# Editing a minibinder against a class I SAM-dependent methyltransferase

The target is a class I SAM-dependent methyltransferase from Bacillota, possibly one domain of the full protein.

Target sequence: MGLDIGCGPGLYAEKFHGAGYSVTGIDFSQRSIAYAQEQSILNRSNIQYLYQNYLDMNYSESFDIVTLIYCDYGVLSTRDRSLLLDKIYKALKPNGKLILDVFTPRQHEGKNEQKEWENNISGGFWDENPHLCLNSFYRYDEDLTVLNQTIVVSEHSTQCYNIWEHCFTEHTLINEIRNAGFGQIELFADVAGKPFNNEGTTLCTVITK

Starting minibinder: MSLGSPSSLREIFSIFGELASSDIEARVVERLPSQPSDDPEDNQYLLRRLFRIAVYLGREEEFRKLPR

Folding the sequences together gives this model.
Amino acid sequence: MGLDIGCGPGLYAEKFHGAGYSVTGIDFSQRSIAYAQEQSILNRSNIQYLYQNYLDMNYSESFDIVTLIYCDYGVLSTRDRSLLLDKIYKALKPNGKLILDVFTPRQHEGKNEQKEWENNISGGFWDENPHLCLNSFYRYDEDLTVLNQTIVVSEHSTQCYNIWEHCFTEHTLINEIRNAGFGQIELFADVAGKPFNNEGTTLCTVITK
Amino acid sequence: MSLGSPSSLREIFSIFGELASSDIEARVVERLPSQPSDDPEDNQYLLRRLFRIAVYLGREEEFRKLPR
Repeated sequence: MGLDIGCGPGLYAEKFHGAGYSVTGIDFSQRSIAYAQEQSILNRSNIQYLYQNYLDMNYSESFDIVTLIYCDYGVLSTRDRSLLLDKIYKALKPNGKLILDVFTPRQHEGKNEQKEWENNISGGFWDENPHLCLNSFYRYDEDLTVLNQTIVVSEHSTQCYNIWEHCFTEHTLINEIRNAGFGQIELFADVAGKPFNNEGTTLCTVITK
Repeated sequence: MSLGSPSSLREIFSIFGELASSDIEARVVERLPSQPSDDPEDNQYLLRRLFRIAVYLGREEEFRKLPR
């Protein structure tokens, strides 16, 4: 039994099911879950999809494998990352595995802070109606963290979208994993399982409970 | 087949490698219905996912131009 945390529209979960594995997907986007459920009906897959904040999950020794990919771990605050690892630890069966990936500081190496306005006169991704976007990039190098912020100004509203990304070294990631009670950690360069090297823009771990 | 065995792990890595190295999920997320009454919280989550995929693929400048 597998759990895909942050499953989005379910593309990975469908591939797991097609390979003969039982899988559950959790995501906090209602539209993503609705799409995943619709595809599961069309494909006649037996995938359980939950519209749920995965920080509220409360499983006990239920999964052989848990996945948290596309560097989703680094989007969370330090407190929420610790909370999530505790919930995953409880959710894993003995000898169960967690697969997660993160960005390294090399992902944003050489990128400078900036702000740019865009005028979407004919509408766009954010709003079908005309709107302005302010795209800002901030660095918090002491915390290995960056913020991509988009402010969308339309006739009737102003919305602010914050995309936090905490980057990890091998050392900082291993420390967080060990602090959650995990002891067996394997390192890879990416989610394809390429050999770890200390020069990549991503880092993937396979962690055994 | 047991999840977490060496053979199942290689199969899982193959699935991840195929999907994570493509833009297919980003294109699905871009086309998810956007309604005038859509929840801003859901929009924020979808944007976070698109940006994360774009960064993963090294295509964040391309994402900043969507939809152009």

All structures here were computed, and the effect of each edit was inferred from a prediction rather than measured.

## 1. Position 20

Our first mutant, Ala20→Ser, came out behind the starting design in the prediction. In the binder's first helix, Ala20 had made a backbone hydrogen bond to the target's Tyr12, whereas serine kept no steady contact. Serine offers the same backbone groups but favors helices less, so a local shift may have broken the bond.

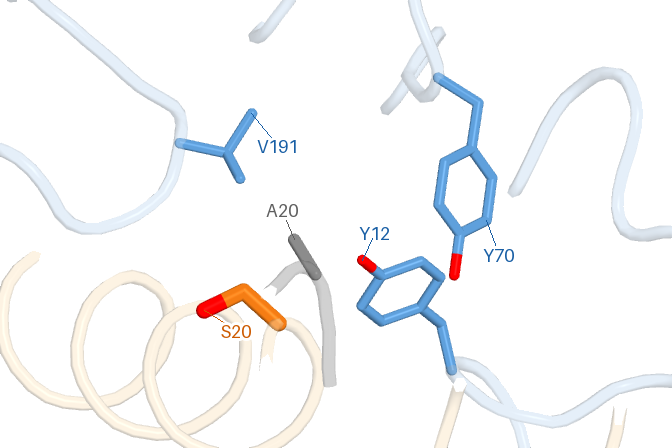
Ala20→Ser near the target's Tyr12, Tyr70 and Val191, with the old side chain gray, the new one orange and target residues blue. These views use one predicted model apiece and draw its polar contacts as dashes; some don't hold up in repeat predictions, and the text doesn't count them.

## 2. Positions 20 and 53

With Ala20→Gly + Ile53→Thr, the modelled interface deteriorated sharply, and the binder could not be placed reliably. Glycine might have loosened the helix beside the target's Tyr12. Threonine, in the third helix, offered less hydrophobic surface where Ile53 had leaned on the target's Tyr70. Either edit could have been responsible.

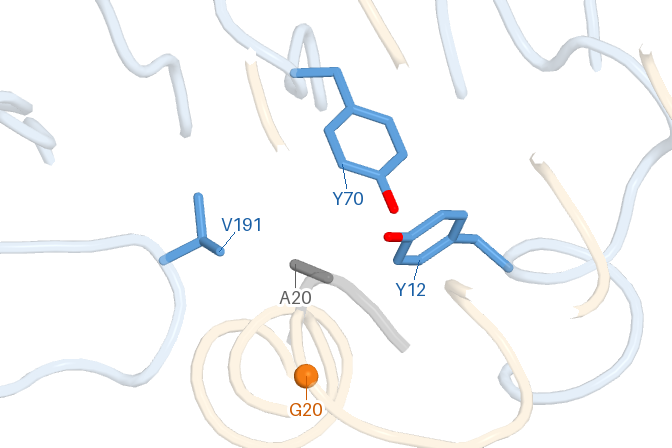
Ala20→Gly near the target's Tyr12, Tyr70 and Val191, with the mutant laid onto the baseline's pose.

## 3. Positions 56 and 67

Predicted binding was much weaker for Tyr56→Glu + Pro67→Lys, with no dependable arrangement of the complex. The binder's Tyr56 had nestled among the target's Tyr70, Cys71, Phe103 and Thr202, while Pro67, in the tail, lay against the target's Gly124 and Phe125. Both edits brought charge to largely nonpolar contacts, a plausible cost that we could not divide between them.

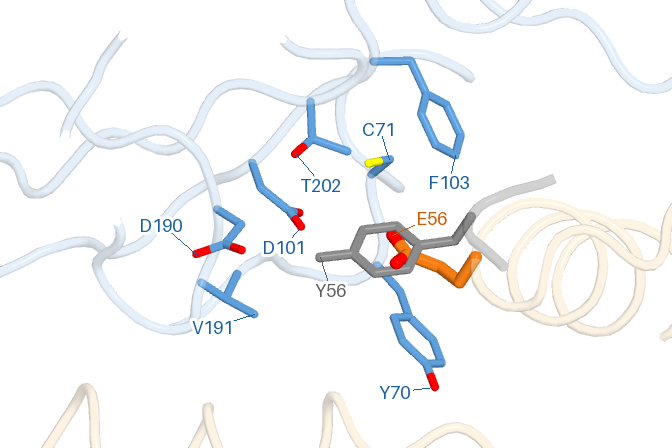
Tyr56→Glu among target residues including Tyr70, Cys71, Phe103 and Thr202.

## 4. Position 13

Phe13→Ser fell far behind the baseline in the prediction and had no trustworthy pose. From the first helix, the phenylalanine had covered the target's Phe188, Ala192, Gly193 and Val206. Small, polar serine could hardly fill that space. Since this edit came alone, it gave us good reason to regard the ring as an anchor.

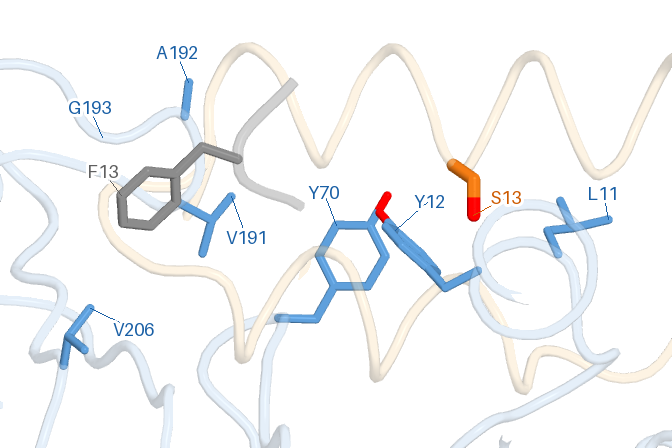
Phe13→Ser near the target's Ala192, Gly193 and Val206, with the mutant laid onto the baseline's pose.

## 5. Positions 15 and 46

The modelled interaction got much weaker with Ile15→Tyr + Leu46→Tyr, and the binder's placement became uncertain. Ile15, in the first helix, had rested against the target's Lys15 and Phe16; Leu46, in the third, against its Ser29 and Arg31. A bulky ring may have crowded either site, or both.

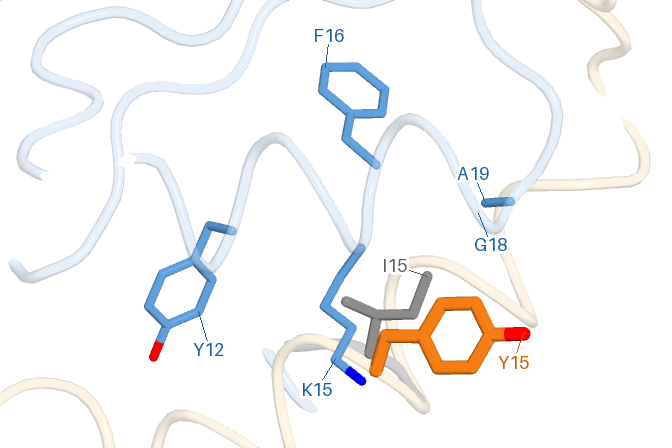
Ile15→Tyr near the target's Tyr12, Lys15, Phe16 and Ala19.

## 6. Position 45

Tyr45→His left predicted binding essentially unchanged, and we kept the baseline. Histidine met the target's Phe28 and Ser29 from the third helix just as tyrosine had. Apparently a smaller flat ring was enough for this loop.

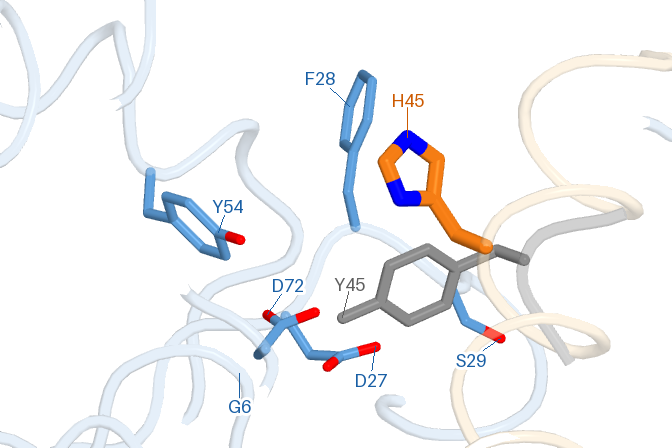
Tyr45→His near the target's Asp27, Phe28 and Ser29.

## 7. Position 64

For Arg64→Tyr, the modelled interface deteriorated severely, leaving no reliable pose. The arginine, in the fourth helix, had hydrogen-bonded to the target's Asn148. Tyrosine lacks its charge and flexible reach, but that bond alone hardly explained so large a change.

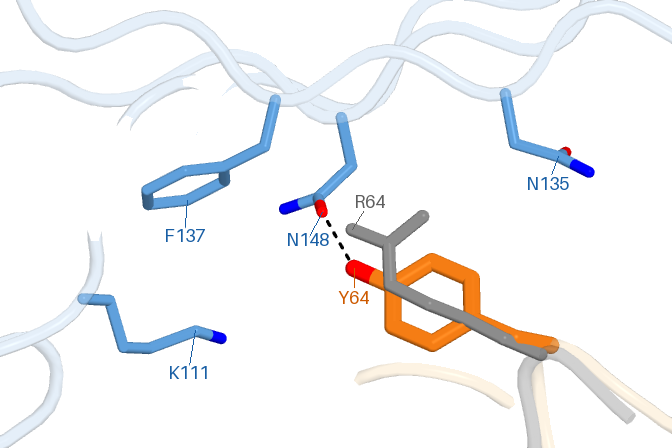
Arg64→Tyr near the target's Lys111, Asn135, Phe137 and Asn148.

## 8. Positions 47 and 55

Leu47→Ala + Val55→Lys came out ahead in the prediction and became the baseline. Both edits lay in the third helix. Leucine had touched the target's Trp126, Tyr161 and Ile163, while alanine sat against its Phe125 and Trp126.

Lysine preserved valine's contacts with the target's Phe103 and Gln107 and added a salt bridge to Glu165, despite the nearby positive charge of the target's Lys111. A hydrocarbon stem with a charged tip seemed suited to this mixed surface, though we could not credit either edit alone.

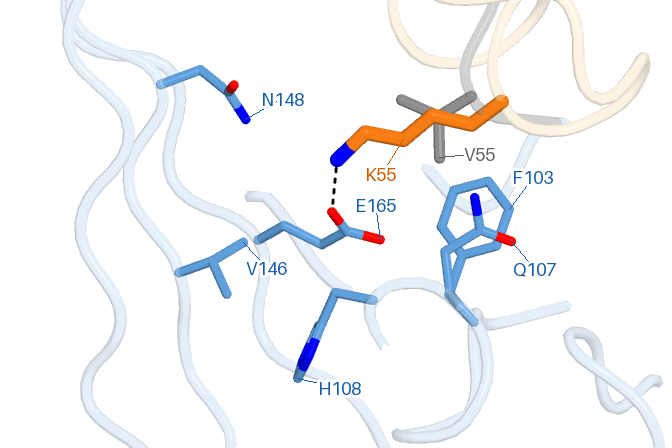
Val55→Lys near the target's Phe103, Gln107, His108 and Glu165.

## 9. Positions 47 and 59

Predicted binding was weaker with Ala47→Leu + Arg59→Asn. The restored leucine returned to the target's Trp126, Tyr161 and Ile163, and both it and the binder's Leu46 lost touch with the target's Phe125. Position 59, in the fourth helix, had no steady target contact before or after. This hinted at a preference for alanine at 47, although asparagine could have acted through the binder's own fold.

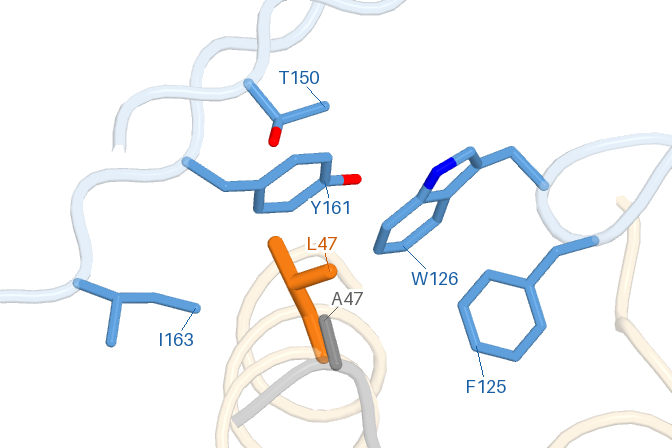
Ala47→Leu near the target's Phe125, Trp126, Tyr161 and Ile163.

## 10. Positions 42 and 55

The modelled interaction weakened with Asp42→Glu + Lys55→Asp. Early in the third helix, Asp42 had hydrogen-bonded to the target's Ser29 and the backbone of Gln30 and Arg31, and formed a salt bridge with Arg31. The longer glutamate kept the Gln30 bond and found the target's Tyr51, but gave up the others.

At 55, aspartate hydrogen-bonded to the target's Gln107 but put a negative charge beside Glu165, where lysine had made a salt bridge. Both edits offered plausible reasons for the loss.

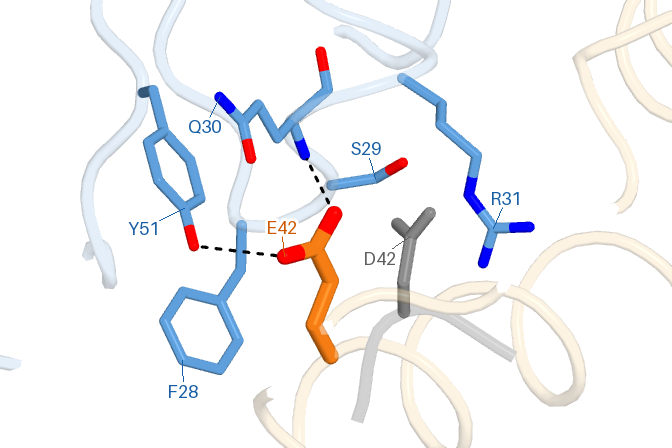
Asp42→Glu near the target's Ser29, Gln30, Arg31 and Tyr51.

## 11. Position 33

Pro33→Leu improved the modelled interface, and we carried it forward. Proline, at the end of the second helix, had made a backbone hydrogen bond to the target's Arg31. Leucine instead lay against the target's Phe125, and the binder's Leu32 took over the backbone bond. The new hydrophobic contact probably helped, as might the freer backbone.

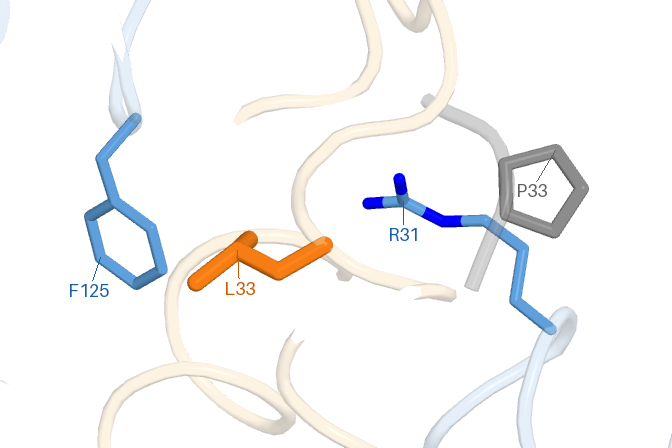
Pro33→Leu near the target's Arg31 and Phe125, with the old binder laid onto the new pose.

## 12. Position 44

Gln44→Asn came out about level in the prediction, so glutamine stayed. From the third helix it had touched the target's Tyr161 and hydrogen-bonded to the backbone of Asn162. The shorter asparagine only grazed Tyr161, suggesting that those contacts contributed little.

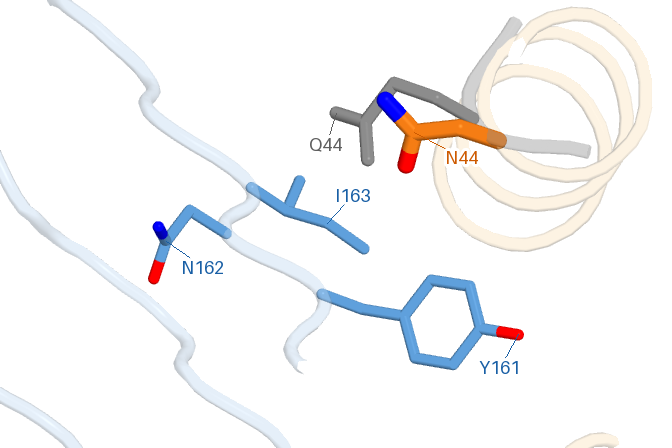
Gln44→Asn near the target's Tyr161, Asn162 and Ile163.

## 13. Positions 56 and 66

With Tyr56→Phe + Leu66→Ile, the modelled interaction held steady and the baseline stood. Phenylalanine retained the contacts with the target's Tyr70, Cys71 and Thr202 and also reached Phe103, so the hydroxyl looked dispensable. In the tail, Leu66 had lain against the target's Phe125 and shared a backbone hydrogen bond with it, whereas isoleucine only brushed it. Small opposing effects could have cancelled.

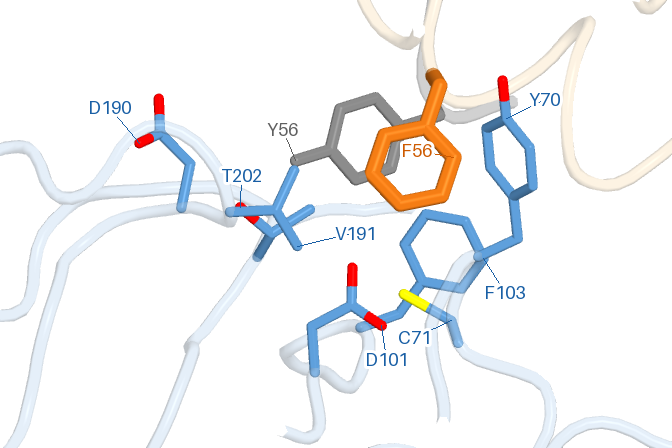
Tyr56→Phe among target residues including Tyr70, Cys71, Phe103 and Thr202.

## 14. Position 18

Glu18→Arg made no appreciable difference to predicted binding and was not kept. The glutamate, in the first helix, had formed a salt bridge with the target's Lys15; arginine found no lasting partner. Perhaps this pair gained little over the interactions each charge could make with water.

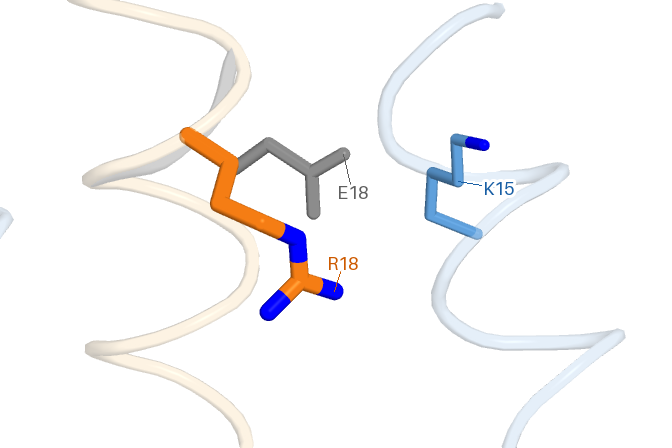
Glu18→Arg near the target's Lys15.

## 15. Positions 33 and 46

Leu33→Pro + Leu46→Ile came out far behind in the prediction. Proline left the target's Phe125 for Arg31, while isoleucine exchanged Leu46's contacts with the target's Ser29 and Arg31 for Phe125. The binder's Asp42 also lost contact with the target's Ser29 and its bond to the Gln30 backbone. Undoing Pro33→Leu probably explained part of the drop, and isoleucine's branching near the backbone may have added to it.

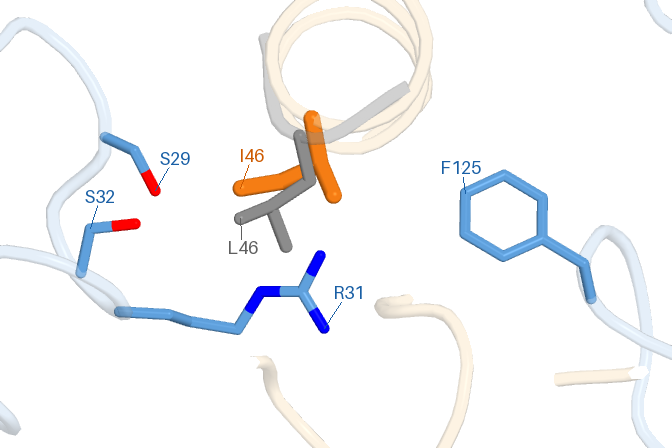
Leu46→Ile near the target's Ser29, Arg31, Ser32 and Phe125.

## 16. Positions 3 and 21

The modelled interface was much the same with Leu3→Ser + Ser21→Gly, and we adopted neither edit. In the binder's opening loop, Leu3 had touched the target's Tyr21, Asp64 and Ile65, of which serine kept only Tyr21. The binder's position 21, in the first helix, had no steady contact either way. Both sites appeared tolerant.

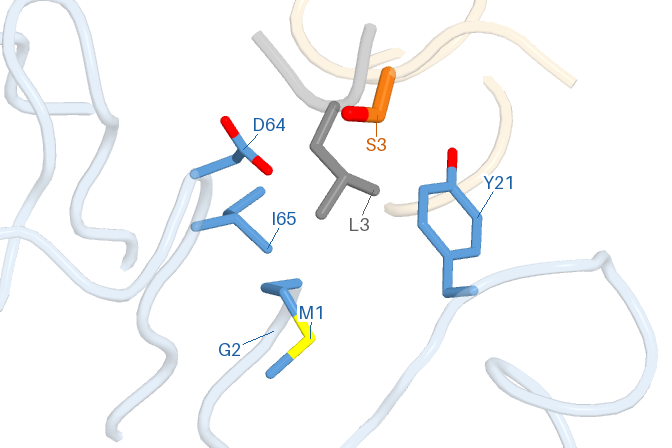
Leu3→Ser near the target's Met1, Tyr21, Asp64 and Ile65.

## 17. Positions 30 and 40

Predicted binding was stronger with Glu30→Phe + Pro40→Glu, which gave us a new baseline. Glu30, in the second helix, had made no steady target contact, but phenylalanine joined the binder's Leu33 against the target's Phe125. At the start of the third helix, Pro40 had skimmed the target's Gln159 and Tyr161, and glutamate skimmed only Gln159. The aromatic contact was the more obvious explanation, but the edits were never tested separately.

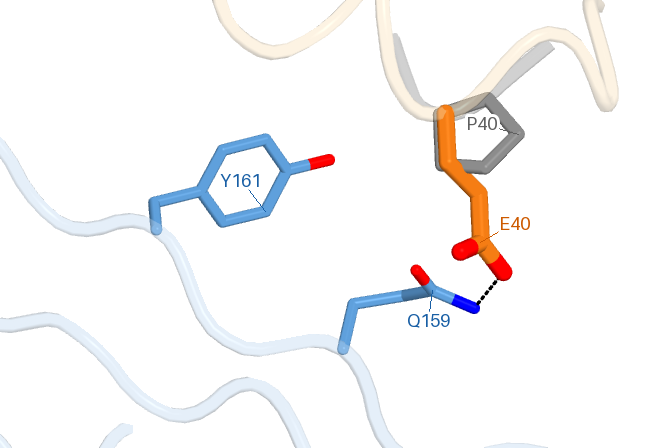
Pro40→Glu near the target's Gln159 and Tyr161.

## 18. Positions 24 and 46

Ile24→Leu + Leu46→Phe weakened the modelled interaction. In the second helix, leucine met the target's Leu11 as isoleucine had. Phe46 kept the contacts with the target's Ser29 and Arg31 and added Ser32, but the binder's Asp42 lost its hydrogen bonds to the target's Gln30 and Arg31 backbone. The ring may have displaced that polar network, though an effect from position 24 remained possible.

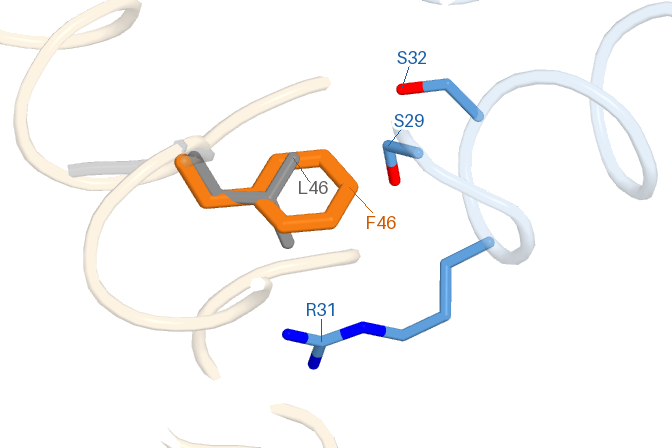
Leu46→Phe near the target's Ser29, Arg31 and Ser32.

## What the predictions favored

The best design was mutant 17, carrying Glu30→Phe + Leu33 in the second helix and Pro40→Glu + Leu47→Ala + Val55→Lys in the third, with that leucine retained from Pro33→Leu. It came out far ahead of the start in the prediction, with a confidently modelled interface.

Final sequence: MSLGSPSSLREIFSIFGELASSDIEARVVFRLLSQPSDDEEDNQYLARRLFRIAKYLGREEEFRKLPR

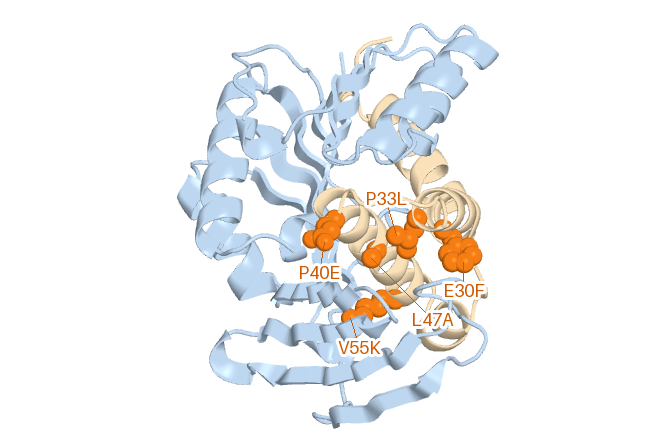
The final complex, with the target pale blue, the binder pale orange and side chains that differ from the start as orange spheres.

The predictions favored a large hydrophobic side chain at binder position 13 and an aromatic ring at 56, beside the target's Tyr70 and Phe103. They also favored covering the target's Phe125, with leucine at 33 and, less certainly, phenylalanine at 30 and a small alanine at 47. The binder's Phe16, amid the target's Tyr12, Ile69 and Ile99, and its Arg52, paired with the target's Asp72, made extensive contacts but were never edited.

Among charged residues, the preferred designs had a short aspartate at 42 for the target's Ser29–Arg31 stretch and lysine at 55 facing its Glu165, both judged from paired edits. Arginine at 64 was preferred to tyrosine, although it made no steady contact in the final model. Binder positions 3, 18, 21, 44 and 45 tolerated the edits tried.

The predictions argued against shrinking the binder's Phe13 to serine or replacing its Ala20 with a poorer helix former. More tentatively, they argued against an acid at 55 or 56 and against replacing Leu46, since tyrosine, isoleucine and phenylalanine there each belonged to a mutant with weaker predicted binding.